# Tuning a minibinder against L-xylulose reductase

The target is L-xylulose reductase from Araneoidea, possibly a single domain of it: MIANDMKTRGKGGAIVNVSSVMGFTVAPGYGVYCASKGAVDQLTRSMAVEFGPCNIRVNSVNPTVVRTRMAEKEGLLDKDNEFAQNMIKRTPLKRFADPEDVINPILFLLSDKAAMVTGITLPIDGGLAVNYV

The starting binder has 64 residues: MSSPPAKIILEFIRDKGSIIIRIILIDEDGEEEELLINFSEDATEEEIEEYEELIDALVKKLKS

Computed backbone of the complex, before any changes:
Amino acid sequence: MIANDMKTRGKGGAIVNVSSVMGFTVAPGYGVYCASKGAVDQLTRSMAVEFGPCNIRVNSVNPTVVRTRMAEKEGLLDKDNEFAQNMIKRTPLKRFADPEDVINPILFLLSDKAAMVTGITLPIDGGLAVNYV
Amino acid sequence: MSSPPAKIILEFIRDKGSIIIRIILIDEDGEEEELLINFSEDATEEEIEEYEELIDALVKKLKS
Repeated sequence: MIANDMKTRGKGGAIVNVSSVMGFTVAPGYGVYCASKGAVDQLTRSMAVEFGPCNIRVNSVNPTVVRTRMAEKEGLLDKDNEFAQNMIKRTPLKRFADPEDVINPILFLLSDKAAMVTGITLPIDGGLAVNYV
Repeated sequence: MSSPPAKIILEFIRDKGSIIIRIILIDEDGEEEELLINFSEDATEEEIEEYEELIDALVKKLKS
């Protein structure tokens, strides 16, 4: 595991694990995927505790659907896709994420401006996960 | 690192479904800082294709 190599080198650092909002929300048909992302989130917390003494911070980012070519190929960007449109309706910011929406928080978490930030799972979801309606 | 780095080294690592970007920042005194982004430990082929655009956006940002 590459993170153990960082620990052995003793130079400190920062790690970001790319997870998903499905690490802490669920949808029918996604049980295994949700479980796998829940595991990423718990591993993030475990790594933060273990590597903190070595001055290594560990966090996750948990994006919603990101507007990529793959999302387009899957039909998630089509206006007649009911699943995607319902997700957008439930999202307070009323859109999916763009790639830069994910990259900018990653770079913050990796930077020394996040020096006291470790062990969090950061939603990048336009508010989707906090909206029960 | 409190100042802009003099050099940035990017290493793209794919090993047994792992997709990892290792970033090494080197200041003007030669001191190094190591950063990791783990896109997946067990990526499927679909997940790999999805992460390509995130990786492209990251590279563009770091080059700017």

The binder's third strand pairs with the target strand running through A14, V16 and V18. Its helix lies along two target patches, T68 to K73 and P99 to L107. Structures and outcomes here are modeled, so every statement about binding is a prediction.

All mutations are in the binder. Each round starts from, and is compared with, the best design so far, called the baseline.

## Round 1: F39->H, E47->N, D56->S

Strand residue F39 packs on target V18. In the helix, E47 grazes target Y33 and D56 has no stable partner. The predicted effect is strongly negative.

H39 still meets V18 and N47 brushes target M70, but binder E50 loses M70. A polar histidine may suit V18 poorly, though three simultaneous changes leave the cause open.

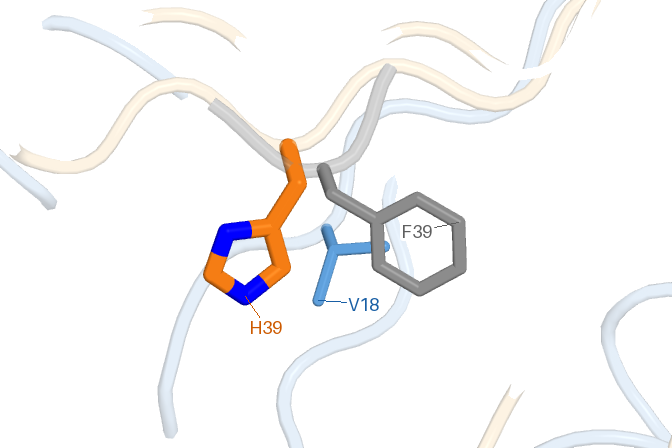
F39->H beside target V18, with the old side chain gray, the new one orange and the target blue. The close-ups each come from a single predicted structure, whose polar contacts are dashed; a bond that most other predictions lack is treated as absent in the text.

## Round 2: E47->L, E49->K, K61->S

Along the helix, E47 skims target Y33, E49 touches target M70 and salt-bridges target K73, and K61 hydrogen-bonds to target N104 while resting on L107. The set is predicted to impair binding.

L47 barely reaches M70, K49 has no lasting partner, and S61 keeps only L107. Placing a positive charge near K73 and shortening residue 61 could both contribute.

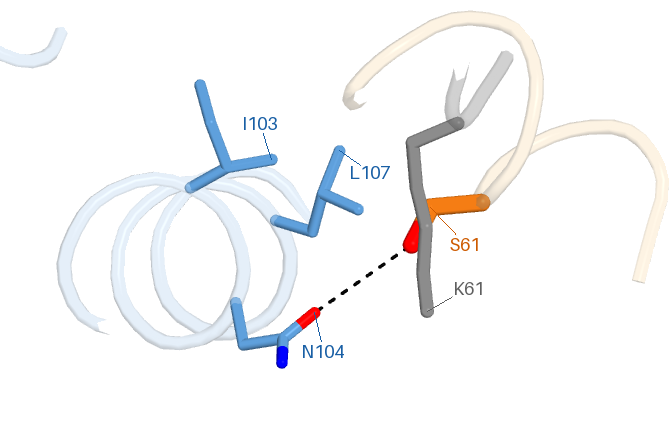
K61->S with target I103, N104 and L107.

## Round 3: I23->L, L36->N

I23, in the second strand, has no regular target contact. L36 packs against target I2, M6 and I15, and its backbone pairs with target A14 and V16. The predicted effect is negative.

N36 preserves the pairing but packs only on I2, which binder I13 stops touching. This greasy patch probably prefers leucine to a small amide, although I23->L is not tested separately.

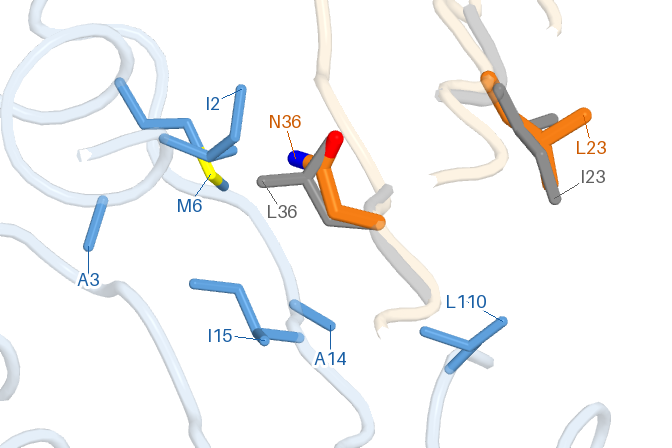
L36->N and I23->L with target I2, M6 and I15.

## Round 4: L35->I, F39->V

On the pairing strand, L35 touches target A14 and L110, and F39 touches target V18. These mutations are predicted to impair binding severely.

The model finds no reliable placement for the binder, so there are no new contacts to interpret. Losing the large ring at 39 is one possible cause.

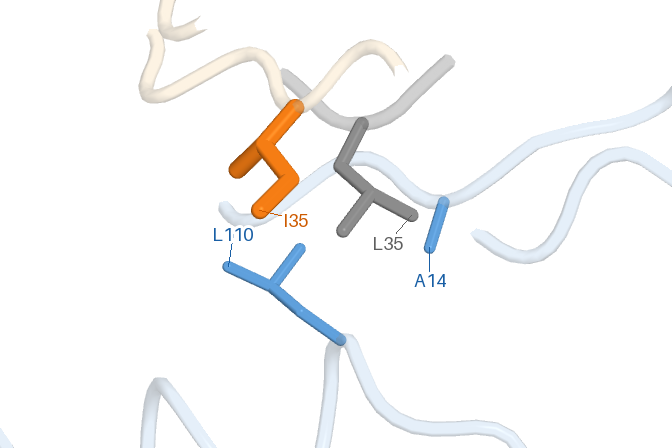
L35->I near target A14 and L110.

## Round 5: E32->Y, L36->R, I37->L

In the same strand, E32 grazes target K11, L36 covers the target's I2/M6/I15 patch, and I37 packs on target I106 and L110. Here the predicted effect is strongly negative.

Y32 makes only glancing contacts. R36 keeps the patch and hydrogen-bonds to the I2 backbone, while L37 trades L110 for target V16 and V18. Burying a charge at 36 may be costly, but the reshaped side chain at 37 could also matter.

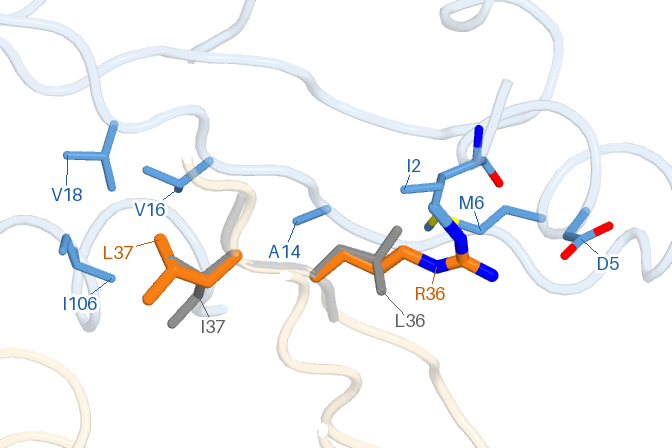
L36->R and I37->L with target I2, M6, V16, V18 and I106.

## Round 6: L35->N, D56->E, A57->V

L35 lies on target A14 and L110. In the helix, D56 lacks a partner and A57 only just reaches target P99 and I103. The trio is predicted to improve binding and becomes the baseline.

N35 hydrogen-bonds to the A14 backbone and retains L110. The longer E56 forms a salt bridge with target R69, and V57 packs on target P99, E100 and I103. Any of these could explain the gain.

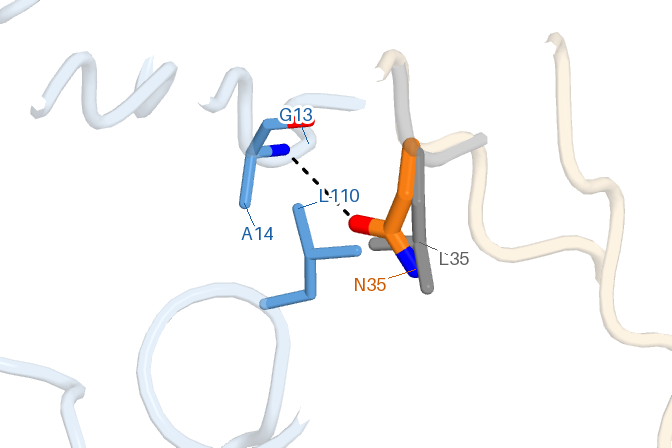
L35->N with target G13, A14 and L110.

## Round 7: E34->F, E53->W

Strand residue E34 packs on target M6, salt-bridges target R9 and pairs with the A14 backbone. Helix residue E53 touches target T68 and holds R69 through a salt bridge and a hydrogen bond to its backbone. The predicted effect is negative, and large.

F34 merely rests on R9, and W53 on T68 and target P99. Aromatic bulk apparently cannot replace the two acid–arginine pairs.

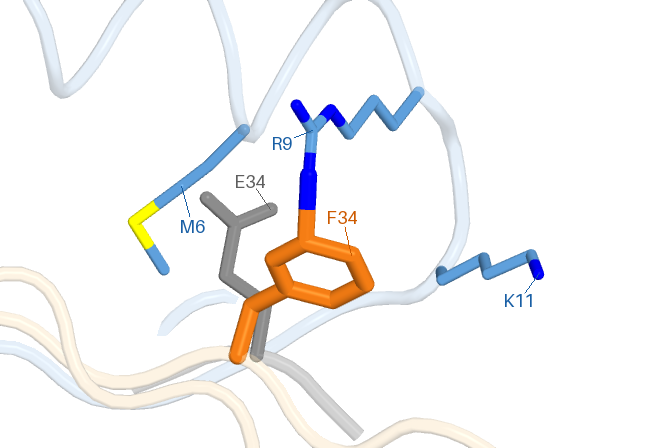
E34->F with target M6, R9 and K11.

## Round 8: I37->V

I37 packs on target I106 and L110. Trimming it is predicted to leave binding about the same, and the baseline stays.

V37 keeps I106 and gives up L110, suggesting that a smaller branched hydrophobe is enough.

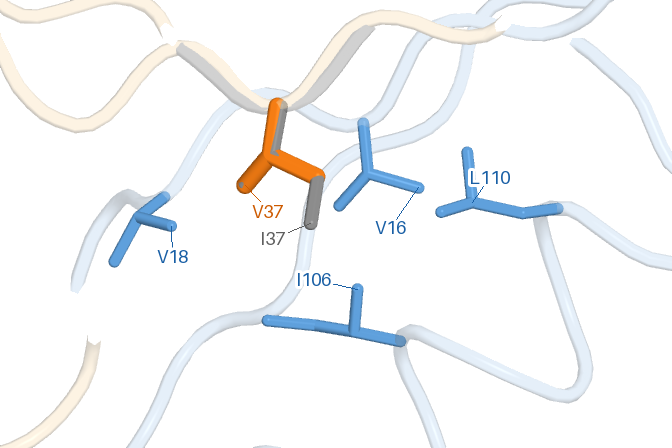
I37->V among target V16, V18, I106 and L110.

## Round 9: I37->K

The same isoleucine, against target I106 and L110, now becomes lysine. The predicted effect is strongly negative.

No dependable complex emerges. Since valine is tolerated, the likely problem is a long, charged side chain in hydrophobic surroundings.

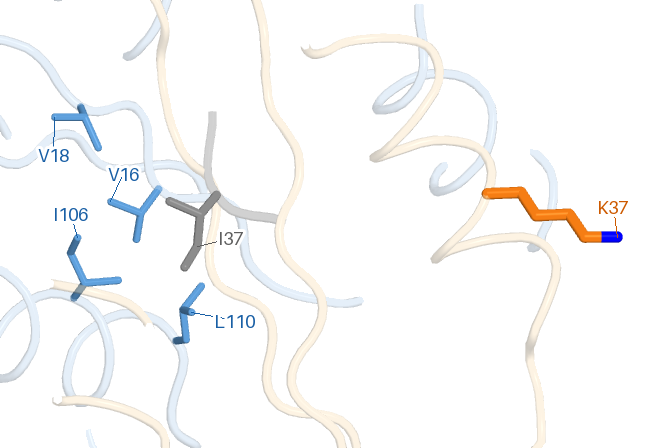
I37->K, overlaid on the earlier design's pose, with target V16, V18, I106 and L110.

## Round 10: N35->L

N35 hydrogen-bonds to the target's A14 backbone and touches L110. Restoring leucine has a neutral predicted effect, so N35 remains.

L35 packs on both residues. Packing and a hydrogen bond seem interchangeable here, so round 6 probably owes little to this position.

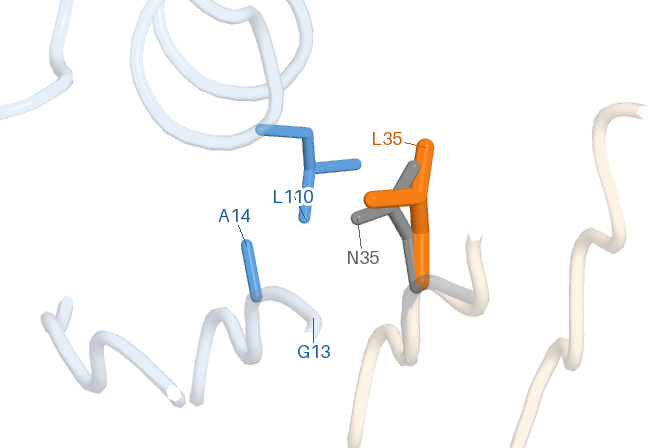
N35->L beside target G13, A14 and L110.

## Round 11: N38->E, E49->D

N38 pairs with the backbone of target V16 and V18, and also packs on and hydrogen-bonds to target N17. E49 reaches target M70 and K73. The pair is predicted to impair binding.

E38 keeps only the backbone pairing, and D49 just brushes target R69. Aspartate may be too short to reach K73, though losing N17 could matter as much.

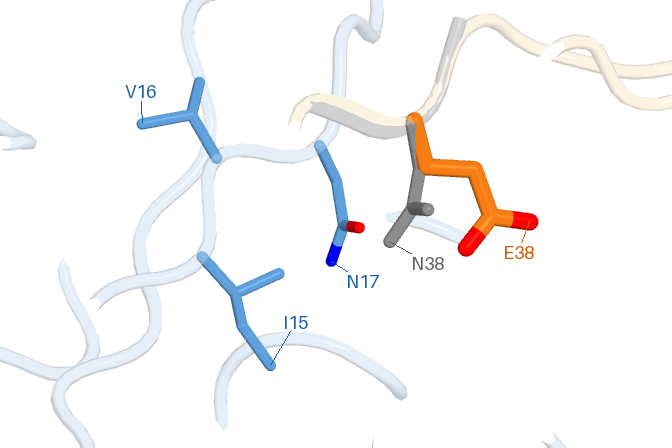
N38->E with target I15, V16 and N17.

## Round 12: E56->K

E56 forms a salt bridge with target R69. The predicted effect of reversing its charge is negligible, and E56 stays.

K56 has no consistent contact, so this bridge looks dispensable, perhaps because binder E53 also engages R69. That leaves A57->V as the likeliest contributor in round 6, although it is never tested alone.

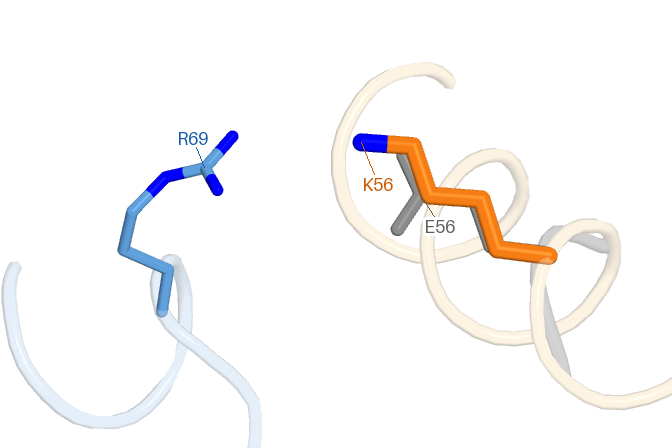
E56->K near target R69.

## Round 13: M1->L, I37->V, S40->P

The backbone of terminal M1 hydrogen-bonds to target D112, I37 touches target I106 and L110, and S40, late in the pairing strand, has no stable contact. Predicted binding is essentially unchanged, and none is kept.

L1 retains the hydrogen bond, V37 keeps I106 alone, and P40 packs on target V18 and V40. The extra contacts bring no evident net benefit.

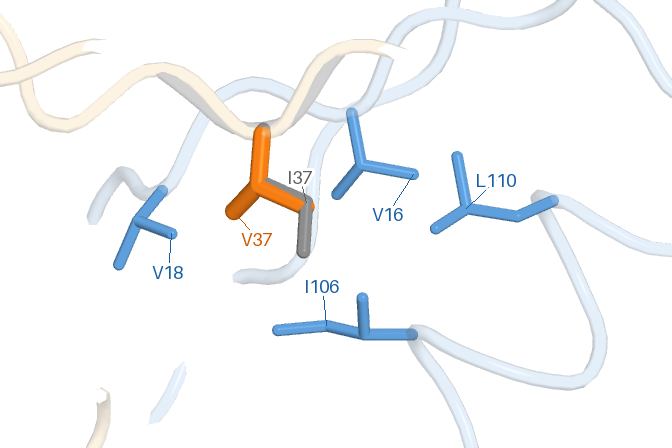
I37->V with target V16, V18, I106 and L110.

## Round 14: P4->N, I37->V

P4, in the N-terminal loop, has no steady partner, while I37 meets target I106 and L110. The predicted effect is positive, and both mutations enter the baseline.

N4 makes no lasting contact and V37 keeps I106. However, binder M1 now packs on L110 and forms backbone hydrogen bonds with L110 and D112, while binder N35 loses L110 and E34 loses its A14 pairing. Since I37->V alone is neutral, removing proline may free the tail to settle on the target.

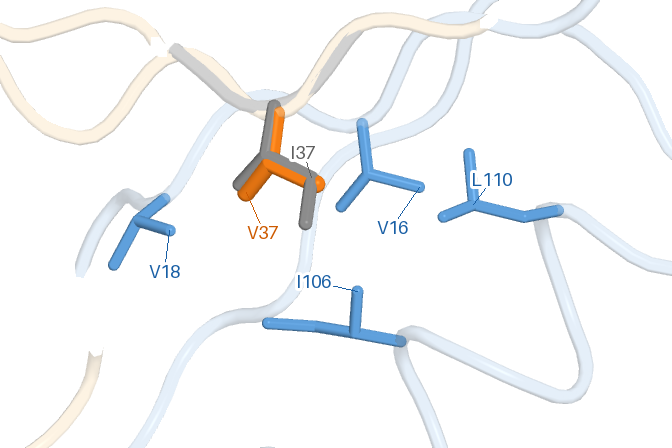
I37->V surrounded by target V16, V18, I106 and L110.

## Round 15: M1->L, S40->P

M1 now engages target L110 and D112, while S40 still lacks a partner. Together these mutations are predicted to impair binding.

L1 holds L110 but loses D112, and P40 again meets target V18 and V40. The same changes are tolerated in round 13, so they may matter only once the tail is more closely docked.

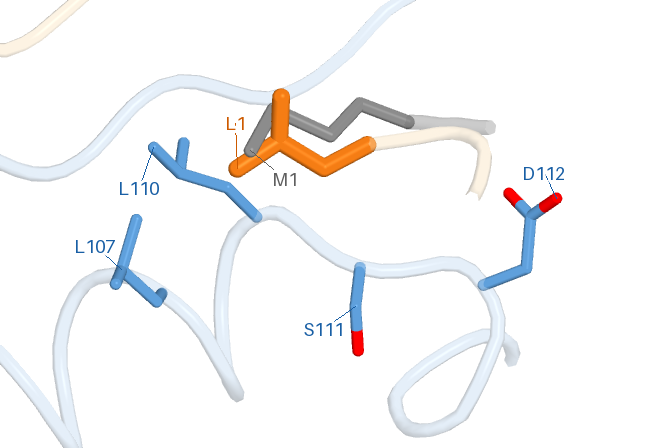
M1->L with target L107, L110, S111 and D112.

## Round 16: I9->K

I9 sits in the first strand, without stable target contact. Lysine here is predicted to improve binding, and it joins the baseline.

K9 does not engage the target either, though binder E50 regains target M70. The contacts offer no clear explanation, and the effect may be indirect.

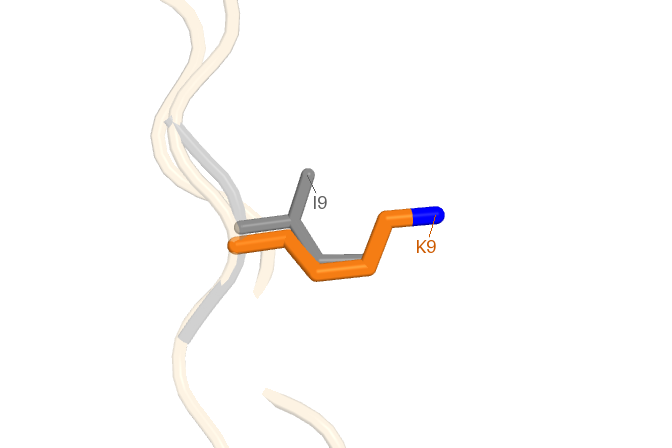
I9->K, with no target residue near enough to draw.

## Round 17: M1->F, E53->Y

M1 holds target L110 and D112, and E53 engages target T68 and R69. The predicted effect is strongly negative.

F1 preserves the tail's contacts, whereas Y53 has no steady partner and binder E50 loses target M70. As in round 7, suspicion falls on an aromatic replacing E53, though neither round isolates it.

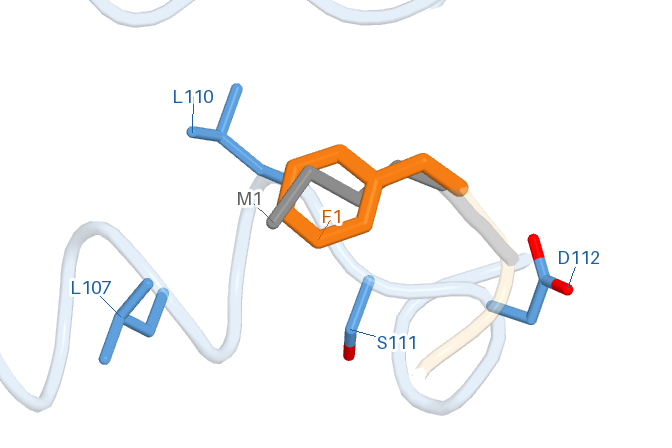
M1->F beside target L107, L110, S111 and D112.

## Round 18: S2->T, E50->D, L62->P

S2 in the tail grazes target D112. In the helix, E50 packs on target T68 and M70, and L62 on target L107. The combination is predicted to impair binding sharply.

T2 and P62 have no stable contacts, and D50 gains a hydrogen bond to T68 but loses M70. Binder K61 also stops packing on target E100. Proline may disrupt the helix end, with the shorter acid possibly adding to the loss.

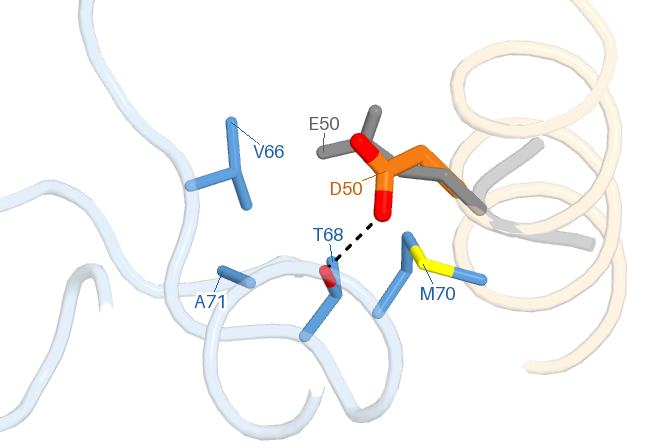
E50->D with target V66, T68, M70 and A71.

## What this target wants

The best design comes from round 16 and carries P4->N, I9->K, L35->N, I37->V, D56->E and A57->V. It is predicted to bind far better than the start, with a confidently modeled interface.

Final sequence: MSSNPAKIKLEFIRDKGSIIIRIILIDEDGEEEENLVNFSEDATEEEIEEYEELIEVLVKKLKS

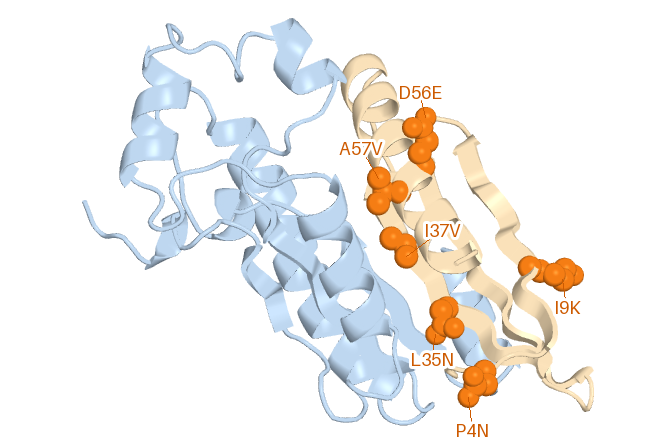
The final complex, with the target pale blue, the binder pale orange and the changed side chains as orange spheres.

The predictions favor a strand that pairs with target A14 to V18 through binder positions 36 and 38. Its preferred side chains are leucine at 36 for the I2/M6/I15 patch, isoleucine or valine at 37 for I106, asparagine at 38 for N17, and phenylalanine at 39 for V18. Position 35 accepts leucine or asparagine.

They also favor glutamates at binder 34, 49 and 53, facing target R9, K73 and R69, and at 50, against T68 and M70. Binder L54, V57, L58 and L62 cover the target's P99 to L107 surface, with K61 reaching E100 and N104. The tail does best with M1 on target L110 and D112 and asparagine at 4. Lysine is favored at 9, while the charge at 56 matters little.

The clearest thing to avoid is lysine at 37. Polar residues at 36, aromatics at 34 or 53, shorter acids at 49 or 50, replacements for F39 and proline at 62 also look unfavorable in the predictions, though each appears only alongside other mutations.